How can a small helical protein grip a surface that mixes aromatic and aliphatic side chains with amides, acids and exposed backbone? Nonpolar groups need a close fit, while polar groups need partners to replace the water they give up. That is the problem posed by the transcobalamin-like C-terminal domain-containing protein from Cellulomonas sp. KH9. Every structure and binding change described here is a computed prediction, not an experimental observation.

The target sequence is: MSVHLRSDGDLSALEVLEKSGIDYAVQGEGANAFVTGVAGYAPADDEFWALYVDGVASTVGAGSVSVEVGATIEWRLEAIE

The starting design, a 93-residue minibinder, is: QNFEELSEEELEERLEEYSDDLKENPVEYVNALLVLRKKDRKAAKKQLKELIRKIKKEKDAKKLVKTFLASLYQQGPGEAKEISREVKKELEQ

Here is the predicted structure of the unmutated complex.
Amino acid sequence: MSVHLRSDGDLSALEVLEKSGIDYAVQGEGANAFVTGVAGYAPADDEFWALYVDGVASTVGAGSVSVEVGATIEWRLEAIE
Amino acid sequence: QNFEELSEEELEERLEEYSDDLKENPVEYVNALLVLRKKDRKAAKKQLKELIRKIKKEKDAKKLVKTFLASLYQQGPGEAKEISREVKKELEQ
Repeated sequence: MSVHLRSDGDLSALEVLEKSGIDYAVQGEGANAFVTGVAGYAPADDEFWALYVDGVASTVGAGSVSVEVGATIEWRLEAIE
Repeated sequence: QNFEELSEEELEERLEEYSDDLKENPVEYVNALLVLRKKDRKAAKKQLKELIRKIKKEKDAKKLVKTFLASLYQQGPGEAKEISREVKKELEQ
């Protein structure tokens, strides 16, 4: 399952999600945010929402990743291994 | 908070603080742990062992482990598999 968003400005990936109109869930705020739901889906015990920016897996959380106008942000449902 | 600017001692103090309230601070713990791991892998391993010991004492230990792992994989995918293996090892002890 994958959800794609586009940035309209100099925003964090979290801000793009918050402004998207998509049903989302987040624990914490800003740099401490943990995204626990995207498109109304909360991951099962062995899953998580992974963040990708322009096809590259983010190495930091959504509140700490700044994206440029037109960047493609992808939330992918992935397995915890 | 910019964990990269903290000393190892300061990072260890923050990790201890965050570990006492992991439900509220999973991202802070993970980010501080990943920074400490870059500076001193052995110190980070020790902190992880202490976290698991605290979690094992909790009634909701399984939920805390899941929260930690999900946060770890979301925040630091490059290190997540190795750290996850360390967690599993400590849980078996």

Binder helix 2 lies against target Asn32 and Phe34, helix 4 reaches target Phe34, Asp45, Phe48 and Ile80, and helix 5 approaches target Glu81. Each candidate carries edits to the binder and is compared with the reference, the best design so far.

How would you characterise the impact of Lys66Glu on the bound state? Its predicted stability is essentially unaltered. Lys66, on helix 4, forms a salt bridge with target Asp45, whereas glutamate packs there with like charges close together. Tolerance of this reversal suggests that the bridge contributes little. The starting design remains the reference.

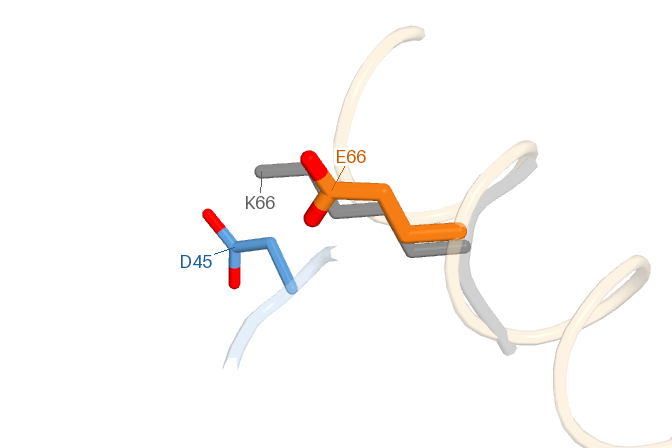
Lys66Glu beside target Asp45, with the old side chain gray, the new one orange and the target's residues blue. In every panel, a dashed line is a polar contact in that particular model; the text follows the consensus of the predictions, so the two can differ.

Can you tell me whether Val27Phe/Tyr73Ile improves affinity? No, predicted affinity drops sharply. In the reference, Val27 rests on target Asn32 and Phe34, while Tyr73 touches target Phe48, Ile80 and Glu81 and hydrogen-bonds to the Glu81 backbone. The candidate has no reliable modelled pose. Crowding at 27 or loss of the ring at 73 could be responsible.

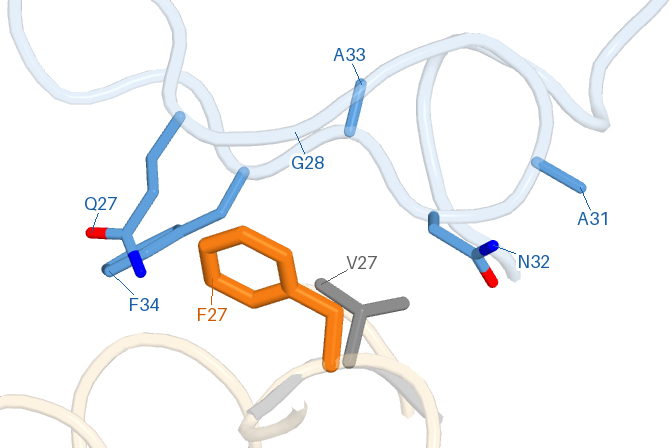
Val27Phe laid onto the earlier design's pose, near target Gln27, Asn32 and Phe34.

True or false: the Gln74Phe candidate and the reference bind about equally? False; the candidate is predicted to bind far worse. Gln74, on helix 4, lies against target Phe34 and Val35 and hydrogen-bonds to the backbone of target Val35 and Trp49. With phenylalanine, no dependable pose emerges. A bulky ring cannot replace those bonds, which probably outweighs any appeal of the aromatic surroundings.

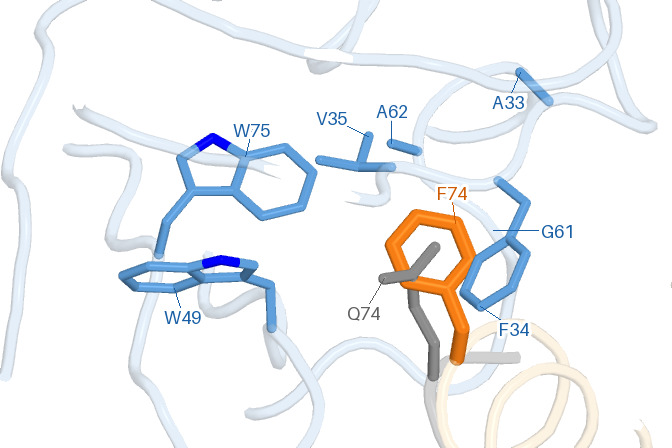
Gln74Phe among target Phe34, Val35, Trp49 and Trp75.

Does Ser71Ile make the binder stick better? Yes, predicted binding improves greatly. Both residues touch target Phe34 from helix 4, but isoleucine offers a larger nonpolar surface and plausibly covers the ring better than a small hydroxyl side chain. Meanwhile, the hydrogen bond to target Asn32 passes from binder Glu28 to binder Asn31. This candidate becomes the reference.

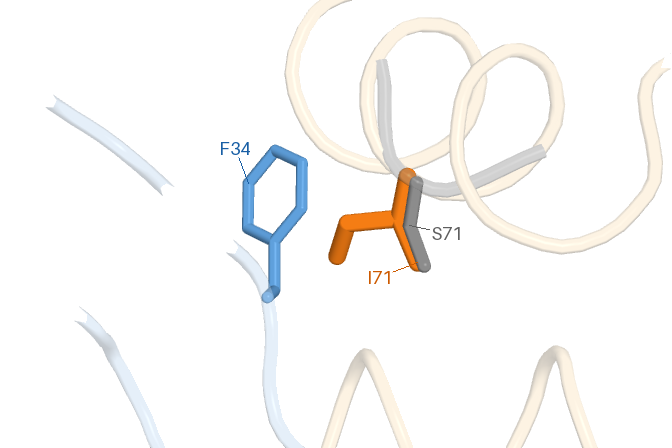
Ser71Ile beside target Phe34.

Does Tyr73Phe/Ser84Phe leave binding unchanged? No, computed binding falls steeply. Phe73 keeps tyrosine's contacts with target Phe48 and Ile80. On helix 5, Ser84 only grazes target Glu81, while Phe84 settles against Ile80. However, the pose shifts, and binder Asn31 loses its hydrogen bonds to target Ala31 and Asn32. The missing tyrosine hydroxyl may matter, but this pair cannot establish that.

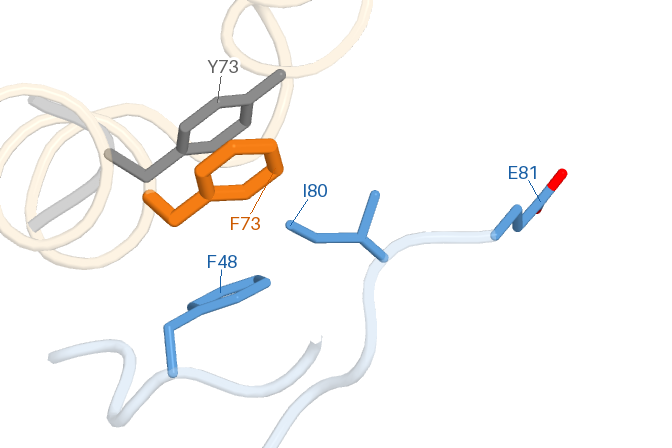
Tyr73Phe beside target Phe48, Ile80 and Glu81.

Does Lys66Arg/Leu69Ile strengthen binding? No, predicted binding stays about the same. Arginine preserves the salt bridge to target Asp45, and isoleucine takes over leucine's contact with target Ile80. Both helix 4 edits conserve the original chemistry, and neither is carried forward.

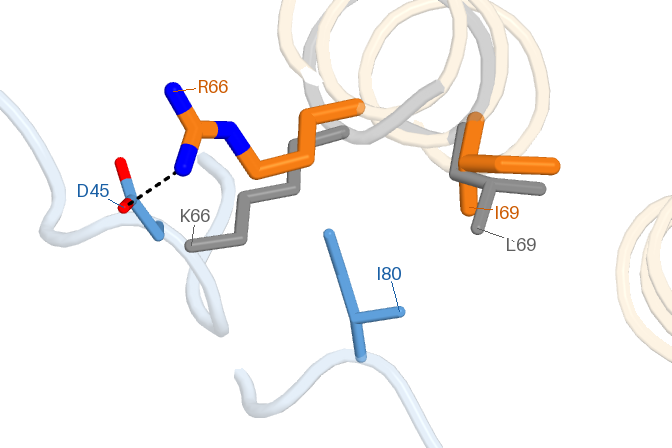
Lys66Arg and Leu69Ile with target Asp45 and Ile80.

What is the impact of Lys66Arg alone on the bound state? The modelled complex is about as stable as before. This time arginine touches target Asp45 without forming the salt bridge. Lysine, arginine and glutamate have now all served similarly, so charge at 66 appears unimportant. The reference keeps its lysine.

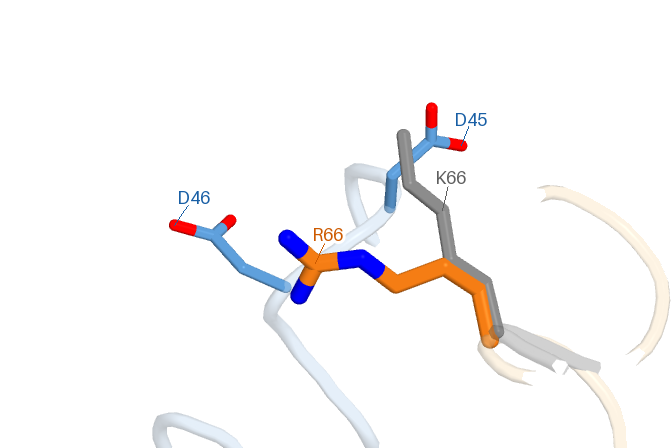
Lys66Arg near target Asp45 and Asp46.

Could you say whether Pro26Val improves affinity? No, affinity is predicted to drop. Pro26, on helix 2, only brushes target Gln27, and valine makes no lasting target contact. So small a contact hardly explains the loss. Proline's restricted backbone may instead help position the helix.

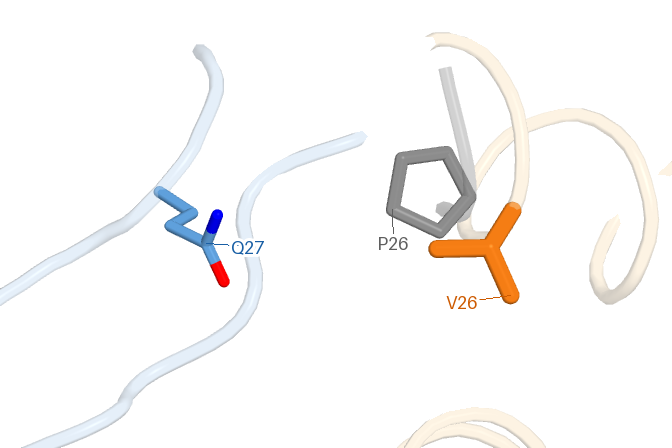
Pro26Val near target Gln27.

Is it true that Ile71Thr/Ser84Glu binds about as well as the reference? No, it is predicted to bind far worse. Threonine scarcely reaches target Phe34, where isoleucine packs. Glu84, like serine, makes only glancing contact, and it brings an acid near target Glu81. Weaker packing fits the earlier result with serine at 71, although charge repulsion could contribute too.

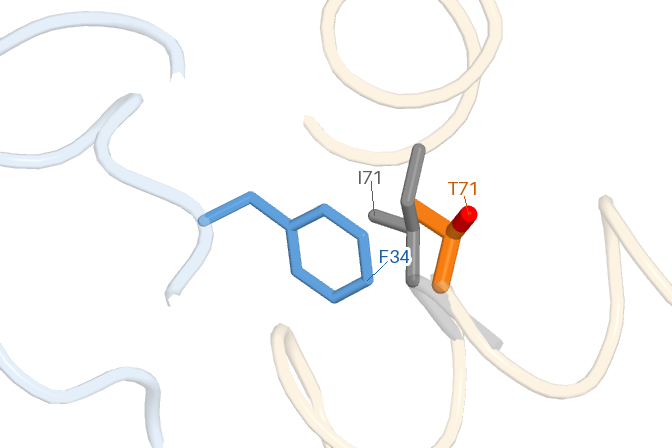
Ile71Thr beside target Phe34.

Would Phe3Thr help the binder stick? No, predicted binding stays roughly where it is. Phe3, in a loop near the binder's N-terminus, just skims target Asn32, and threonine has no persistent contact. The ring seems too peripheral to matter, and the reference stands.

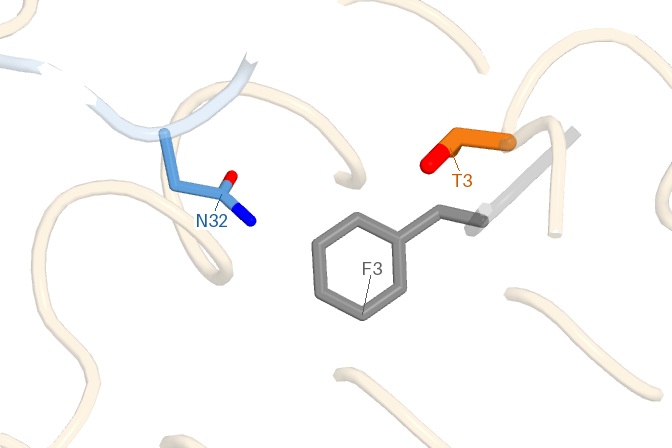
Phe3Thr near target Asn32.

Is binding unchanged by Asn31Lys? No, predicted binding goes up. Like asparagine, lysine hydrogen-bonds from helix 2 to target Asn32 and the backbone of target Ala31. Elsewhere, binder Glu28 regains its bond to Asn32 and binder Gln75 gains contact with target Val60 and Gly61, although binder Val27 leaves target Phe34 and binder Gln74 leaves target Val35. The longer, flexible donor may let the interface seat better. This candidate is the new reference.

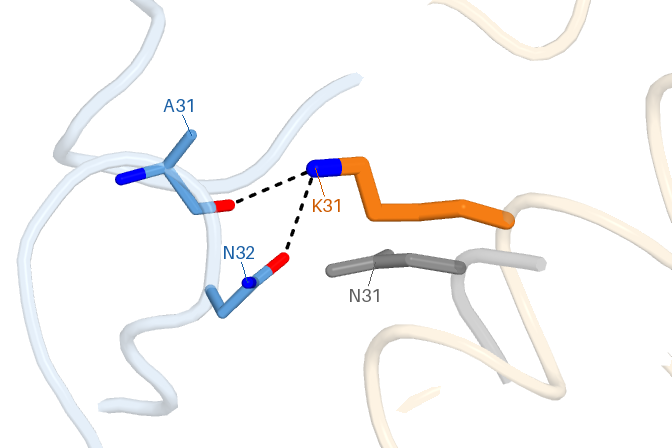
Asn31Lys with target Ala31 and Asn32.

Does Lys31Phe strengthen binding? No, the computed interaction is weaker. The ring lies on target Asn32 and Ala33 but cannot make lysine's hydrogen bonds, and binder Val27 and Glu28 also lose their hold on Asn32. This target loop appears to prefer a polar donor to added nonpolar surface. Lys31 stays.

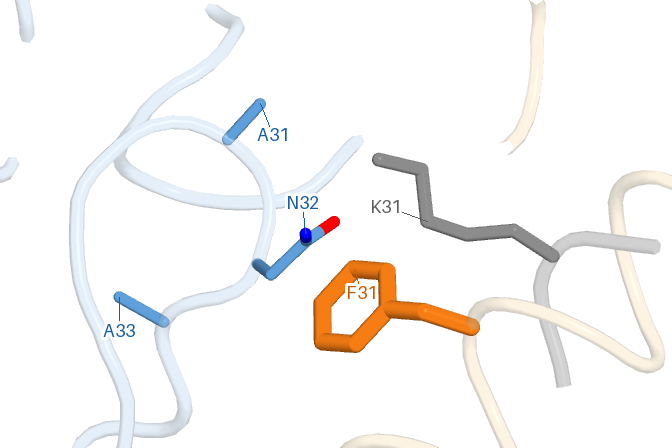
Lys31Phe with target Ala31, Asn32 and Ala33.

How does Pro26Ala/Pro77Gln affect the bound state? It is predicted to be strongly destabilised. Alanine loses the faint contact of Pro26 with target Gln27. On helix 5, Pro77 rests on target Ser58 and Thr59, whereas glutamine hardly touches Thr59. Binder Lys31 also loses its bond to target Asn32. Removing the prolines may cost both packing and backbone rigidity, but their shares cannot be separated.

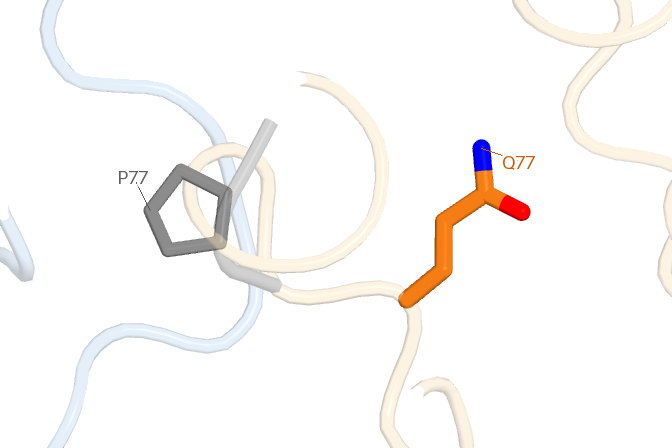
Pro77Gln, with the old binder laid onto the new pose and no target residue close enough to be drawn.

Can you tell me whether Gln74Asn raises affinity? No, predicted affinity falls. Asparagine retains the hydrogen bonds to the backbone of target Val35 and Trp49 and adds packing on target Val35 and Trp75. Yet the pose shifts, separating binder Glu28 from target Asn32 and breaking the bond from binder Lys31 to target Ala31. The shorter amide seemingly reaches its partners at the expense of helix 2.

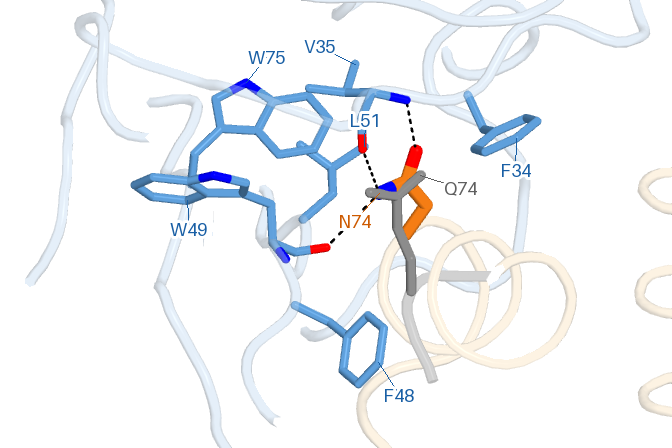
Gln74Asn among target Phe34, Val35, Trp49 and Trp75.

True or false: Ile71Phe/Gln75Ser and the reference bind about equally? False; the candidate is expected to bind much more weakly. Phe71 still meets target Phe34. Gln75, on helix 4, hydrogen-bonds to the backbone of target Ala33 and packs on target Val60 and Gly61, but serine loses the bond and barely reaches that loop. Binder Tyr73 also loses its bond to the target Glu81 backbone. Too little reach at 75, too much bulk at 71, or both could explain it.

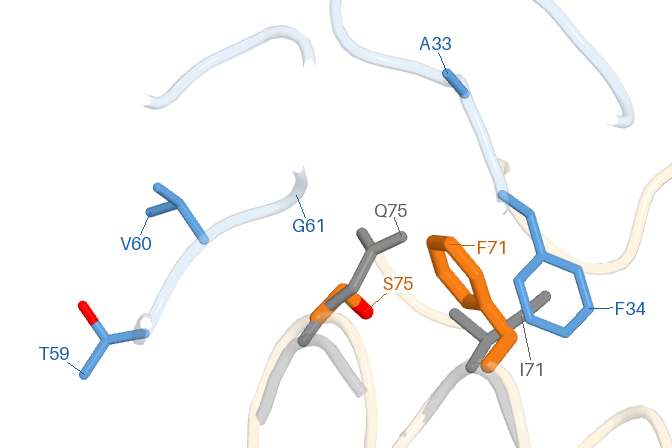
Gln75Ser and Ile71Phe with target Ala33, Phe34, Val60 and Gly61.

Does Val27Met make the binder stick better? No, it makes predicted binding far worse. Methionine keeps valine's contact with target Asn32 and extends to target Phe34, but binder Gln75 loses its hold on target Ala33, Val60 and Gly61. A long side chain here probably intrudes on its neighbours, which would also fit the earlier candidate containing Phe27.

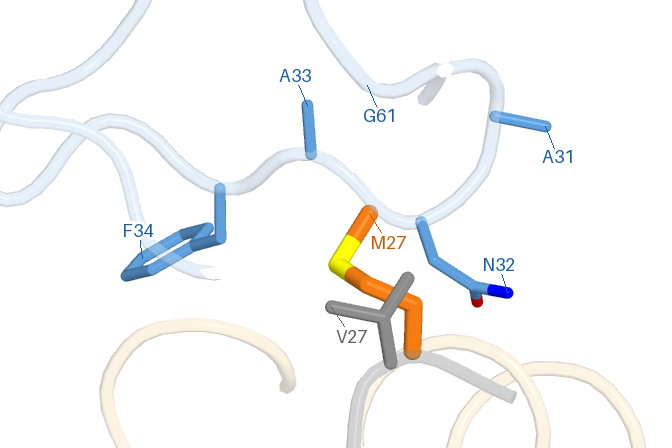
Val27Met near target Asn32, Ala33, Phe34 and Gly61.

Does Pro26Lys/Ser84Asn leave binding as it is? No, modelled binding declines sharply. Asn84 gains a hydrogen bond to the backbone of target Glu81, which serine only grazes, while Lys26 loses proline's light touch on target Gln27. The pose moves, and binder Val27 and Glu28 let go of target Asn32. Every candidate lacking Pro26 has fared worse, which casts suspicion on that edit without clearing Asn84.

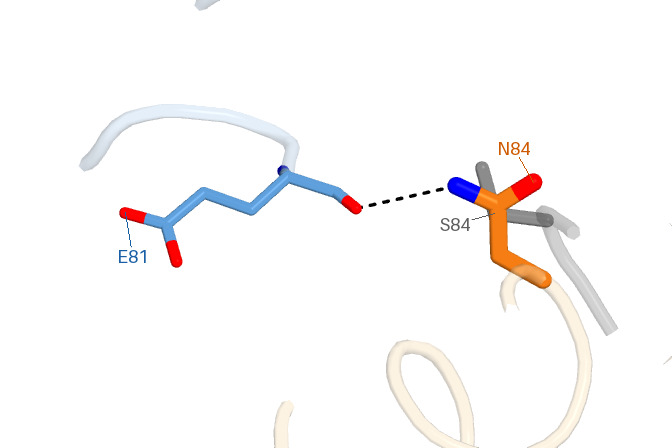
Ser84Asn beside target Glu81.

Does Val27Thr/Ser84Phe strengthen binding? Yes, binding is predicted to be stronger. Threonine, similar to valine in size, keeps the packing on target Asn32 and adds a hydrogen bond to its backbone. Phe84 packs on target Ile80 and Glu81, where serine makes little contact. Binder Lys81 and Lys88 lose their polar links to Glu81. Either edit could drive the gain, though the result suggests that Phe84 is not harmful in itself, despite its earlier pairing with Tyr73Phe. Both edits are kept.

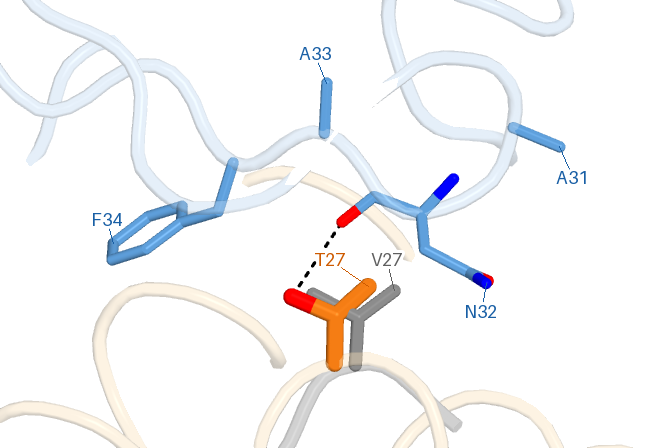
Val27Thr with target Ala31, Asn32, Ala33 and Phe34.

That candidate is the best overall. It carries Val27Thr/Asn31Lys/Ser71Ile/Ser84Phe, has a confidently modelled interface and is predicted to bind far better than the starting design.

Its sequence is: QNFEELSEEELEERLEEYSDDLKENPTEYVKALLVLRKKDRKAAKKQLKELIRKIKKEKDAKKLVKTFLAILYQQGPGEAKEIFREVKKELEQ

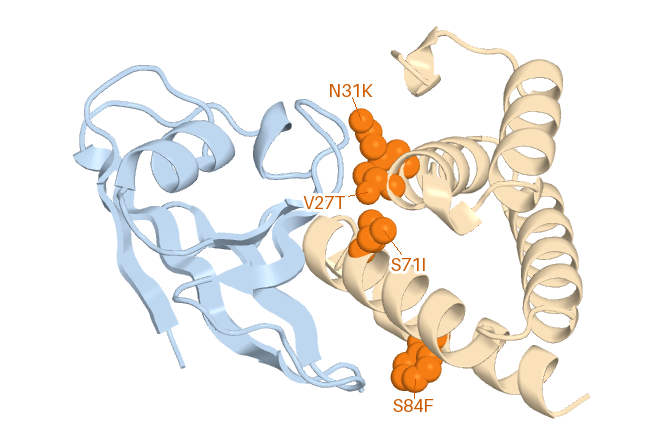
The whole final complex, with the target pale blue, the binder pale orange and the side chains that differ from the start as orange spheres.

The predictions favor a binder that covers the target's nonpolar patches while hydrogen-bonding to the backbone around them. Target Phe34 suits a medium-sized aliphatic side chain, with isoleucine at binder position 71 beside Ala70. Target Phe48 and Ile80 are covered by binder Tyr73, with Leu69 and Phe84 also on Ile80, although the separate value of each is unresolved. Long amides suit binder positions 74 and 75: Gln74 bonds to the backbone of target Val35 and Trp49, and Gln75 to that of target Ala33. Around target Asn32, the preferred set is a compact residue such as threonine at binder position 27, glutamate at 28 and lysine at 31.

The predictions argue against a long side chain at binder position 27, phenylalanine at 31 or 74, a shorter amide at 74, a small polar residue at 71 and replacement of Pro26. Binder Gln75 and Pro77 look worth keeping, on evidence from paired edits only, while the charge at 66 and the ring at 3 matter little. A new contact is a poor bargain in these models when it displaces the binder from the Asn32 loop or its other polar partners.